Lys6 of the target, ribonuclease Z from Bacteroidota, sits at the end of a strand, where the starting antibody Fv meets it with a phenylalanine ring and two aspartates. The site also takes in the rest of that strand, the Gly7–His8 loop and a helical surface bearing Gln92, Leu93, His96 and Glu100. Every structure and outcome here is computed, and none comes from measurement.

Target sequence: MKVTTKGHTIIIKDTEGNIVAFLEKINNQYNSFKEHNLILDISHDKSVDVKSITIFSDLAKKHKKEKKSLVLVAQDIDYNKVPASIIVVPTQLEAHDMIEMDEIERDLGF

Starting design: VH: QVQLQESGAGLVKPSETLSLTCGVAGGSLRGYLLSWIRQPPGKGLEWIGEIFNLRRTNYNPSLKSRVTISVDTSKSQFSLKLSSVTAADTAVYYCARDDRPSDDTYQLDYWGQGTLVTVSS VL: DIQMTQSPSILSASVGDRVTITCRASQSTDTPVAWYQQKPGKAPTLVIYDDTILYSGVPSRFSGTESGTEFTLTISSLQPDDFATYYCQQDVLMVVTFGQGTKLEIK

This is the structural model for those sequences.
């Protein structure tokens, strides 16, 4: 897994193509991440689909309770079938734009 | 081919605000990491802070209360303000930009030539 | 608190020598390291990024390695143009840290 920060957003990339192991590493270090917006890039795993990404649901709900954004980056997925608790976009740039929109909505009380 | 150039006053009085501008030629600001780094004479590099994608700032915790970084897209420039300066703020100041709008890595591809700012009465 | 320790502070070597500069993090963070070269009176220039990837236009005698908390920059056969100060850089959880620097001097 590869961790970078840009601005106040932490970008965590799965470099091994194993989203279960990736999620476990994030959960083990969550106290380091909980106060920041998160981009989780799982695009390296080409086998990801709507069913498999549901493992992130509990993390996404937990992070929302911290009043911070969590956005997944994955390609070739049916975005319309993704559970409401999970925000997923095709690229990291779109993930940054989504976080910007989420922050504006939080600042305005939506 | 991206070129960065620092500009601003080379002499600043103690307790005043250091103000620098970086012009970015041959490149864009949106989607990029734009950074300020300083180097006291004969010393190492110290990261001051950054602004990512025009709005997202992050500052060195030791300087955070005194630092503001901002962008002027109409002029293709970004700026540093460091308030309440002392002699310890005397340094060569560099602006820098990455060349990767993707966030897989963290590095600064392009650097300005640097400008010496002396804090003296 | 994650600390980057760069060693040695000064390295004396001759043209043709193989030299290695090391940065150590106090703990593993899965964050990539970059390496910069700085000549006197000049801005730093990028040499290696993402631990091991050679920046465009940098001679192939430069290489980088990563092993856990240890990161290295190696010059396989030192040339006169390589005498400079070298810095590692890491960005860990909103804190960007440079190593203290290694001054590579002619023996």
């Amino acid at each position: 897994m590869k961790v970078t920060t840009k601005g106040h957003t932490i970008i965590i990339k799965d470099t091994e193509g194993n989203i279960v192991a990736f999620l476990e590493k994030i959960n083990n270090q969550y106290n380091s991440f909980k106060e920041h917006n998160l981009i989780l890039d799982i695009s390296h795993d080409k086998s990801v689909d709507v069913k498999s990404i549901t493992i992130f649901s509990d993390l996404a709900k937990k992070h929302k309770k911290e009043k911070k954004s969590l956005v997944l980056v994955a390609q070739d997925i049916d975005y319309n079938k993704v559970p409401a608790s999970i925000i997923v976009v095709p690229t990291q740039l779109e993930a940054h734009d989504m976080i910007e929109m989420d922050e504006i909505e939080r600042d305005l009380g939506f | 081919q991206v070129q960065l150039q620092e500009s601003g006053a080379g002499l600043v009085k103690p307790s005043e605000t250091l103000s620098l501008t970086c012009g970015v030629a041959g490149g864009s600001l949106r989607g990029y990491l734009l950074s300020w780094i300083r180097q006291p004479p004969g010393k190492g590099l110290e990261w001051i802070g950054e602004i990512f994608n025009l709005r997202r700032t992050n500052y060195n915790p030791s300087l955070k209360s005194r630092v503001t970084i901002s962008v002027d897209t109409s002029k293709s420039q970004f700026s540093l303000k460091l308030s309440s300066v002392t002699a310890a703020d005397t340094a060569v100041y560099y602006c820098a930009r990455d060349d990767r709008p993707s966030d897989d890595t963290y590095q600064l591809d392009y650097w300005g030539q640097g400008t010496l700012v002396t804090v003296s009465s | 608190d994650i600390q980057m320790t760069q060693s040695p502070s000064i390295l004396s070597a001759s043209v043709g020598d193989r030299v290695t500069i090391t940065c150590r993090a106090s703990q593993s963070t899965d964050t990539p390291v970059a390496w910069y070269q700085q000549k006197p009176g000049k801005a730093p220039t990028l040499v290696i990024y993402d631990d091991t990837i050679l920046y465009s236009g940098v001679p192939s005698r430069f290489s980088g390695t990563e092993s856990g908390t240890e990161f290295t920059l190696t010059i396989s056969s030192l040339q006169p143009d390589d005498f400079a100060t070298y810095y590692c850089q890491q960005d860990v959880l909103m804190v960007v840290t440079f190593g203290q620097g290694t001054k590579l001097e002619i023996k």

Binder residues are marked HC (heavy chain) or LC (light chain), and unmarked residues belong to the target. Numbering is sequential along each chain and follows no antibody scheme. Each trial mutates the running best, which at first is the starting design.

Trial 1. What does HC Phe52Ser/Thr105Tyr do to predicted affinity for the target?

Result: It lowers it sharply. In CDR-H2, HC Phe52 rests against Lys6 and His96, while HC Thr105 in CDR-H3 only grazes Lys2, Thr4 and Lys6. The variant cannot be placed reliably on the target. Serine may leave a hollow where the ring was, or tyrosine may crowd the strand, but the two effects cannot be separated.

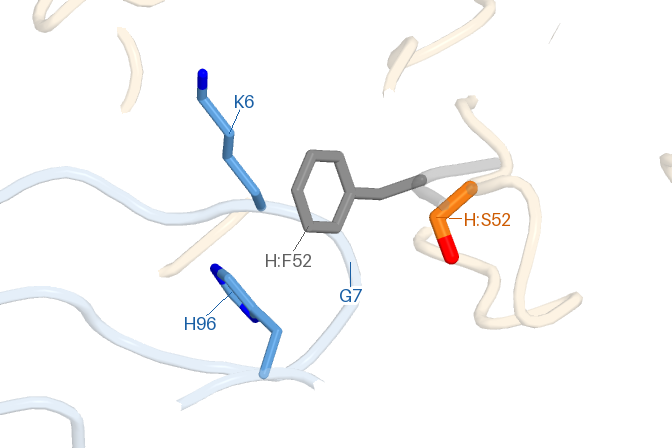
HC Phe52Ser is laid onto the earlier design's pose, with the old side chain gray, the new one orange and target Lys6, Gly7 and His96 blue. Throughout, dashed lines are the polar contacts of just the one model drawn; some don't hold up in repeat predictions, and the text doesn't count them.

Trial 2. Compared with the running best, does the HC Ser102Thr version have improved binding?

Result: No, predicted binding is on a par, and serine stays. The backbone of HC Ser102 hydrogen-bonds to Lys6, which threonine only brushes. Neighbouring HC Asp103 gains a backbone bond to Lys6 while losing its bond to His96, so CDR-H3 seems to compensate for the branched side chain.

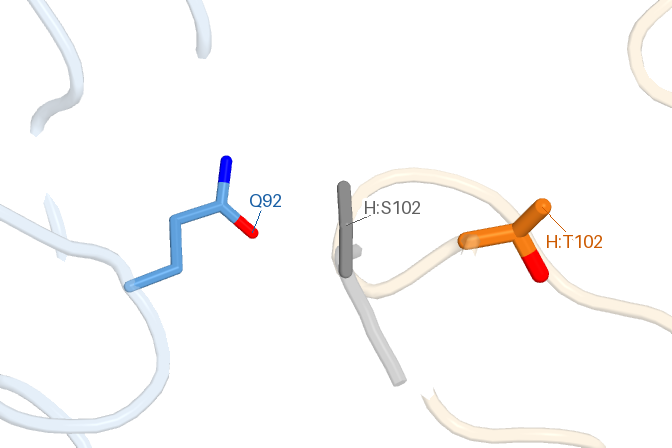
HC Ser102Thr is shown with target Gln92.

Trial 3. Does the LC Asp50Asn variant outperform the running best at binding?

Result: No, they are predicted to perform alike, and aspartate stays. This CDR-L2 position trades a salt bridge with Lys2 for a hydrogen bond, and HC Thr105 adds a backbone bond to Lys6. A neutral polar partner for Lys2 appears sufficient here.

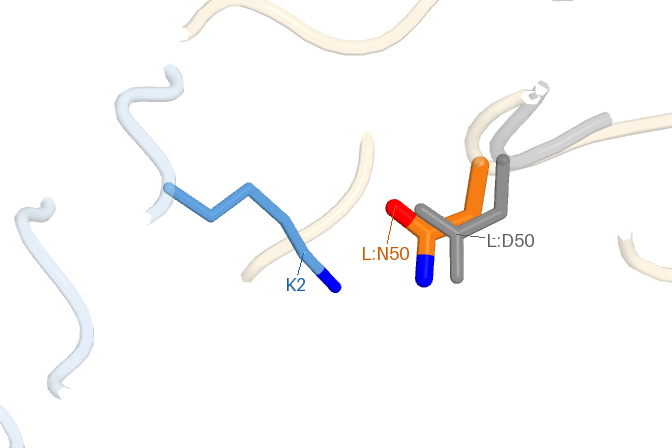
LC Asp50Asn is shown with target Lys2.

Trial 4. How would you summarise the binding consequence of HC Phe52Gln/Asn58Ser?

Result: Greatly reduced binding is predicted. In the running best, HC Phe52 lies against Lys6 and His96, and HC Asn58 touches Gly7 and hydrogen-bonds to its backbone. No trustworthy arrangement emerges for the variant. A second setback involving the ring casts suspicion on its removal, although serine may also be too short to reach Gly7.

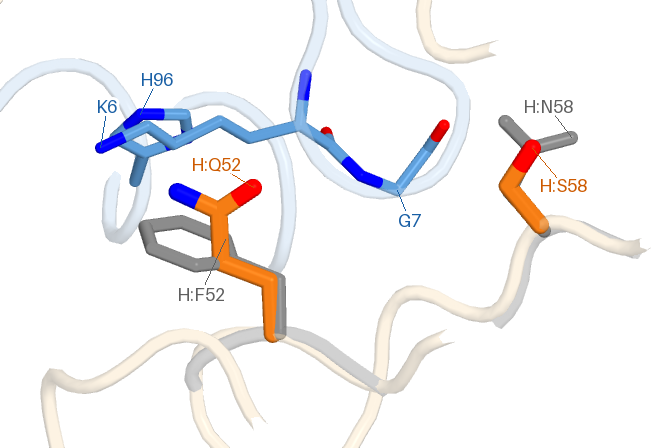
HC Phe52Gln/Asn58Ser is laid onto the earlier design's pose beside target Lys6, Gly7 and His96.

Trial 5. Would you expect HC Glu50Arg/LC Thr29Asn to destabilise the binder–target complex?

Result: Yes, the complex is predicted to be strongly destabilised. HC Glu50 hydrogen-bonds to the Gly7 backbone, whereas LC Thr29 hardly reaches Val3. Arginine would replace a hydrogen-bond acceptor with a longer, positive group near Lys6. That is a plausible cause, but the variant's placement is uncertain and neither mutation is tested alone.

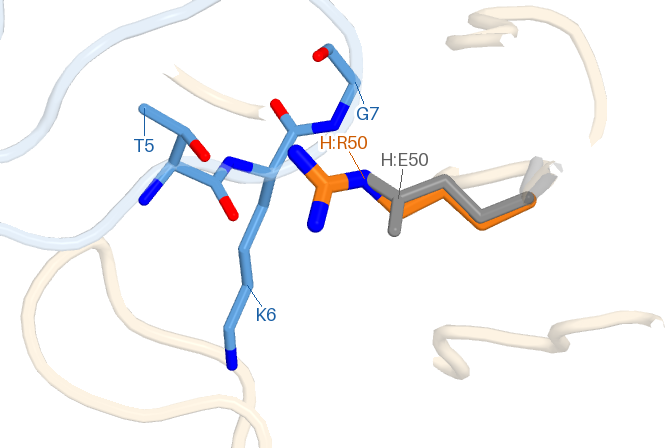
HC Glu50Arg is laid onto the earlier design's pose beside target Thr5, Lys6 and Gly7.

Trial 6. What does LC Met94Phe do to predicted affinity for the target?

Result: It raises it, and this variant becomes the running best. In CDR-L3, LC Met94 makes a backbone hydrogen bond to Thr5 and nestles among Thr5, Gly7, His8 and His36. Phenylalanine keeps all of this and also reaches Thr9 and Ile10, suggesting that its flat ring fills the space more fully. The heavy chain adjusts too: HC Phe52 and HC Arg56 gain contact with Gly7, while HC Glu50 loses its bond there.

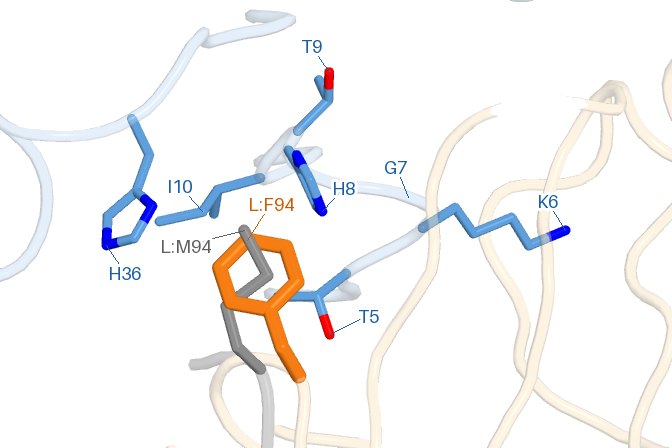
LC Met94Phe is shown with target Thr5, Gly7, His8, Thr9, Ile10 and His36.

Trial 7. Compared with the running best, does the LC Pro32Thr version have improved binding?

Result: No, predicted binding is on a par, and proline stays. Either side chain at this CDR-L1 position leans on Lys2. LC Thr31 swaps its hydrogen bond to Val3 for packing, and LC Asp91 gains a bond to the Thr5 backbone. Proline's rigid ring seems dispensable here.

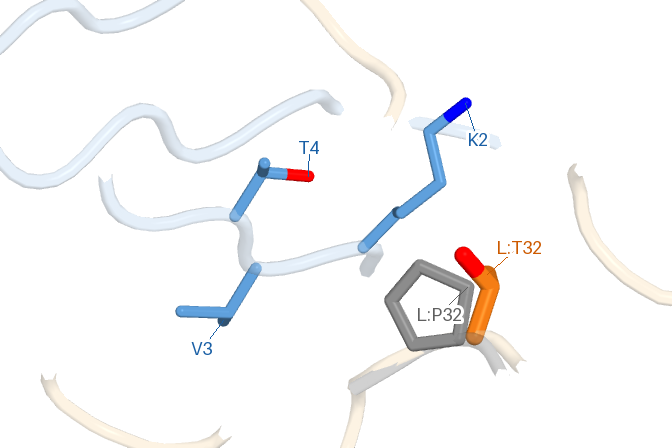
LC Pro32Thr is shown with target Lys2, Val3 and Thr4.

Trial 8. Does the LC Phe94Asp variant outperform the running best at binding?

Result: No, it is predicted to underperform by a wide margin. LC Phe94 fills the space lined by Thr5, Gly7, His8, Thr9, Ile10 and His36, and with aspartate the binder has no dependable position on the target. A short, charged side chain probably gives up that packing and is costly to strip of water.

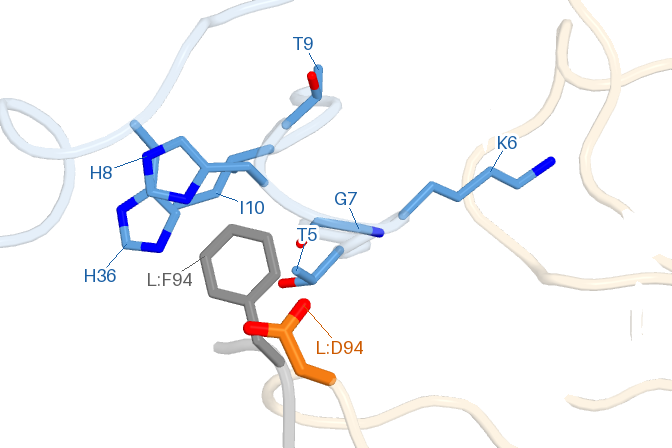
LC Phe94Asp is shown with target Thr5, Gly7, His8, Thr9, Ile10 and His36.

Trial 9. How would you summarise the binding consequence of HC Arg55Tyr?

Result: Greatly reduced binding is predicted. HC Arg55 in CDR-H2 forms a salt bridge with Glu100, which tyrosine merely skims. Farther away, HC Asp104 loses a backbone bond to Gln92 and gains contact with Lys13. The likely lesson is that a neutral ring cannot replace a flexible positive side chain facing this acidic patch.

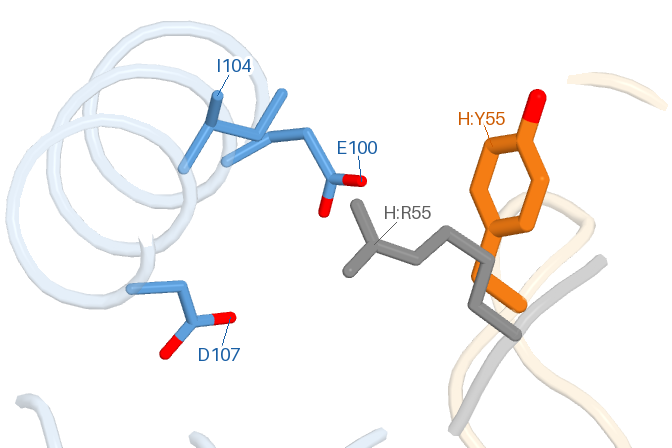
HC Arg55Tyr is shown with target Glu100, Ile104 and Asp107.

Trial 10. Would you expect HC Tyr106Glu/LC Asp30Thr to destabilise the complex?

Result: Yes, the modelled complex is less stable. HC Tyr106 lightly touches Thr4 and Thr5, and glutamate retains only the faint Thr5 contact. LC Thr30 keeps the backbone pairing with Val3 but lacks aspartate's contact with Met1. Lys2 also exchanges a salt bridge with HC Asp104 for one with LC Asp51. Either mutation could account for the decline.

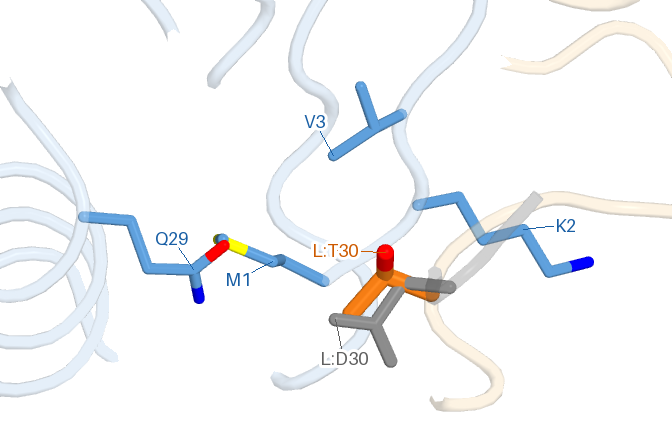
LC Asp30Thr is shown with target Met1, Lys2, Val3 and Gln29.

Trial 11. What does HC Arg56Glu do to predicted affinity for the target?

Result: It raises it, and the mutation joins LC Phe94 in the running best. HC Arg56 lies against Gly7 and His8 and forms salt bridges with Glu100 and Glu103. Glutamate keeps the loop contacts, loses both bridges and brings a like charge near Glu103. HC Arg55 also loses its bridge to Glu100. These contacts do not explain the improvement.

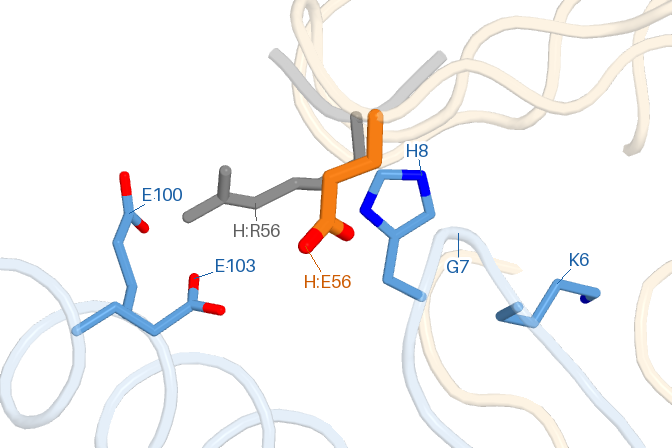
HC Arg56Glu is shown with target Gly7, His8, Glu100 and Glu103.

Trial 12. Compared with the running best, does the HC Asp98Phe/Asp103Trp version have improved binding?

Result: No, predicted binding is on a par, and both aspartates stay. Each forms a salt bridge from CDR-H3 to Lys6. Their aromatic replacements press against that lysine instead, and tryptophan adds a backbone bond to it and spreads over Gln92, Leu93 and His96. The new packing may roughly repay the lost charge pairs.

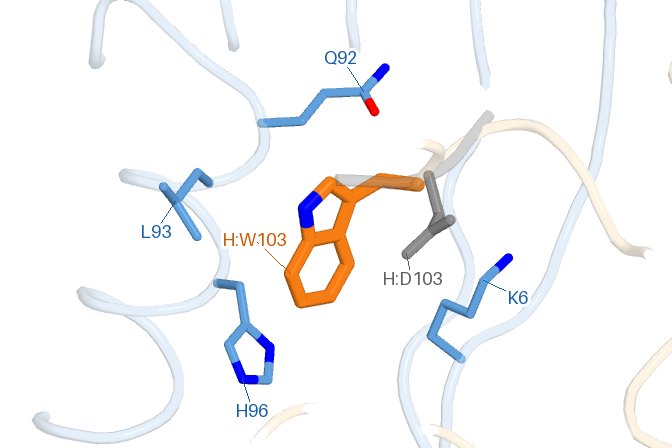
HC Asp103Trp is shown with target Lys6, Gln92, Leu93 and His96.

Trial 13. Does the HC Ser102Tyr/LC Phe94Met variant outperform the running best at binding?

Result: Yes, it is predicted to outperform, and both mutations are carried forward. HC Ser102 touches Leu93, whereas tyrosine covers both Leu93 and His96. The restored LC Met94 still meets Thr5, His8, Ile10 and His36, but gives up Gly7, Thr9 and the backbone bond to Thr5. HC Glu56 and HC Asn58 gain hydrogen bonds to His8. Since phenylalanine beat methionine earlier, tyrosine is a plausible source of the gain, though no variant isolates it.

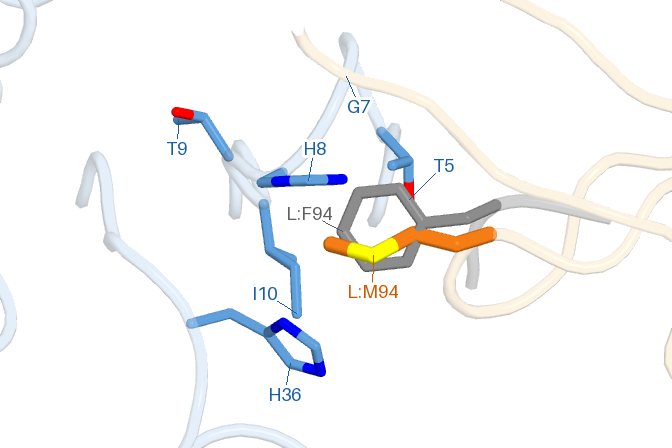
LC Phe94Met is shown with target Thr5, Gly7, His8, Thr9, Ile10 and His36.

Trial 14. How would you summarise the binding consequence of HC Phe52Arg?

Result: Greatly reduced binding is predicted. HC Phe52 now sits against Lys6 and Gly7, and the arginine variant yields no convincing bound structure. This time the position changes alone. Repulsion from Lys6 may contribute, but loss of the nonpolar ring is the explanation that also fits the serine and glutamine variants.

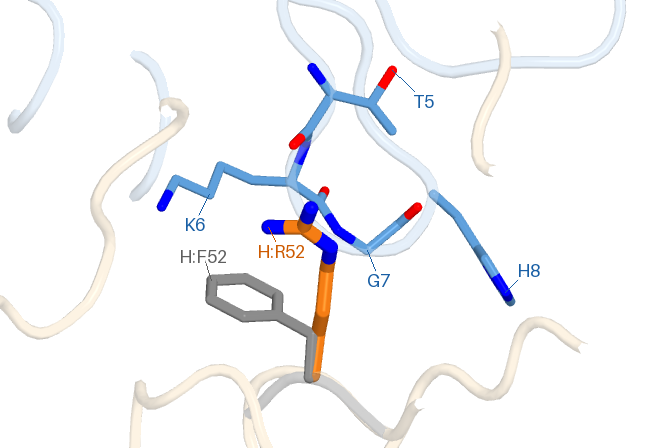
HC Phe52Arg is laid onto the earlier design's pose beside target Thr5, Lys6, Gly7 and His8.

Trial 15. Would you expect LC Asp91Gly to destabilise the complex?

Result: No, predicted stability stays about the same, and aspartate is retained. LC Asp91 in CDR-L3 only grazes Thr5 by now, and glycine makes no lasting contact, so there is probably little to lose. Elsewhere, gains such as a salt bridge from HC Arg30 to Glu100 may offset the loss of HC Asp104's bonds to Lys2.

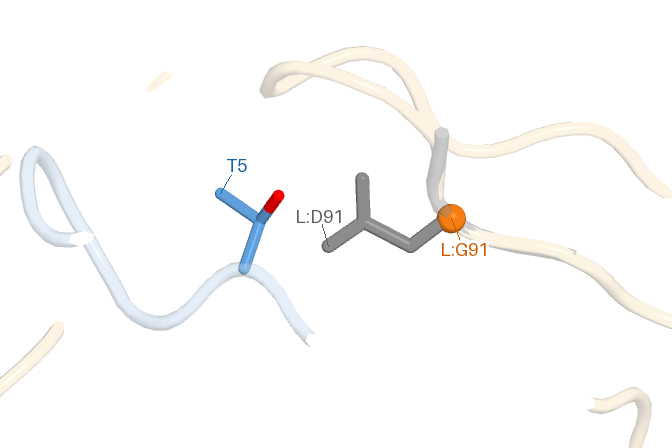
LC Asp91Gly is shown with target Thr5.

Trial 16. What does LC Asp30Gly do to predicted affinity for the target?

Result: It leaves it essentially unchanged, and the running best stands. Glycine loses aspartate's contact with Met1 but preserves the hydrogen bond between the CDR-L1 and Val3 backbones. That bond needs no side chain, which probably explains the tolerance.

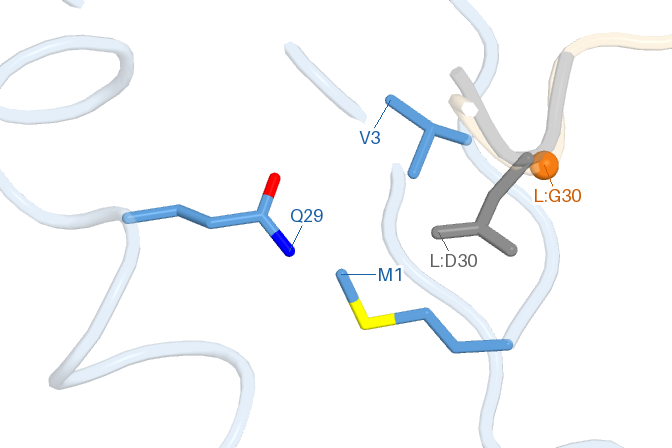
LC Asp30Gly is shown with target Met1, Val3 and Gln29.

The overall best is the design from trial 13, which is predicted to bind far better than the start. It carries HC Arg56Glu/Ser102Tyr, with LC position 94 back at its original methionine.

Final design: VH: QVQLQESGAGLVKPSETLSLTCGVAGGSLRGYLLSWIRQPPGKGLEWIGEIFNLRETNYNPSLKSRVTISVDTSKSQFSLKLSSVTAADTAVYYCARDDRPYDDTYQLDYWGQGTLVTVSS VL: DIQMTQSPSILSASVGDRVTITCRASQSTDTPVAWYQQKPGKAPTLVIYDDTILYSGVPSRFSGTESGTEFTLTISSLQPDDFATYYCQQDVLMVVTFGQGTKLEIK

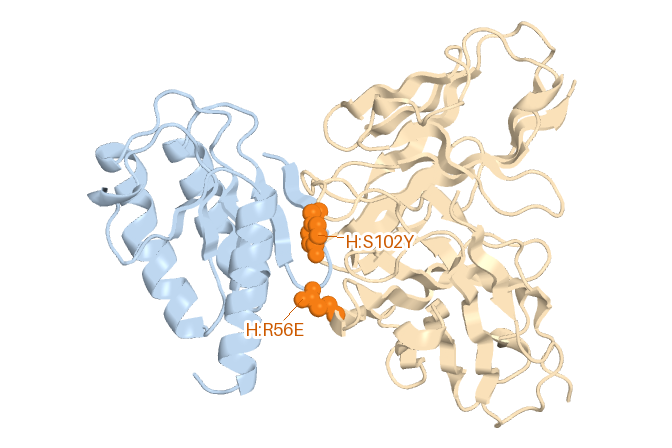
The whole final complex is shown with the target pale blue, the binder pale orange and the side chains changed by HC Arg56Glu/Ser102Tyr as orange spheres.

The predictions favor a binder that surrounds Lys6 and the adjoining loop while reaching across to the helix. In CDR-H2, that means the ring of HC Phe52 against Lys6 and Gly7, positive HC Arg55 facing Glu100, and HC Glu56 beside His8, although the preference for glutamate is unexplained. In CDR-H3, the best design lays HC Tyr102 over Leu93 and His96, pairs HC Asp98 with Lys6, and pairs HC Asp104 with Lys2 and Lys13. Aromatic residues at HC positions 98 and 103 together serve about as well as the aspartates.

On the light chain, the predictions favor a large nonpolar side chain, phenylalanine or methionine, at position 94 near Ile10 and His36. LC positions 30, 32, 50 and 91 each tolerate the single mutation tried there. The changes to avoid are a polar or charged replacement for HC Phe52, tyrosine in place of HC Arg55, and aspartate at LC position 94. Arginine at HC position 50 and glutamate at HC position 106 are also suspect, though each is seen only alongside another mutation.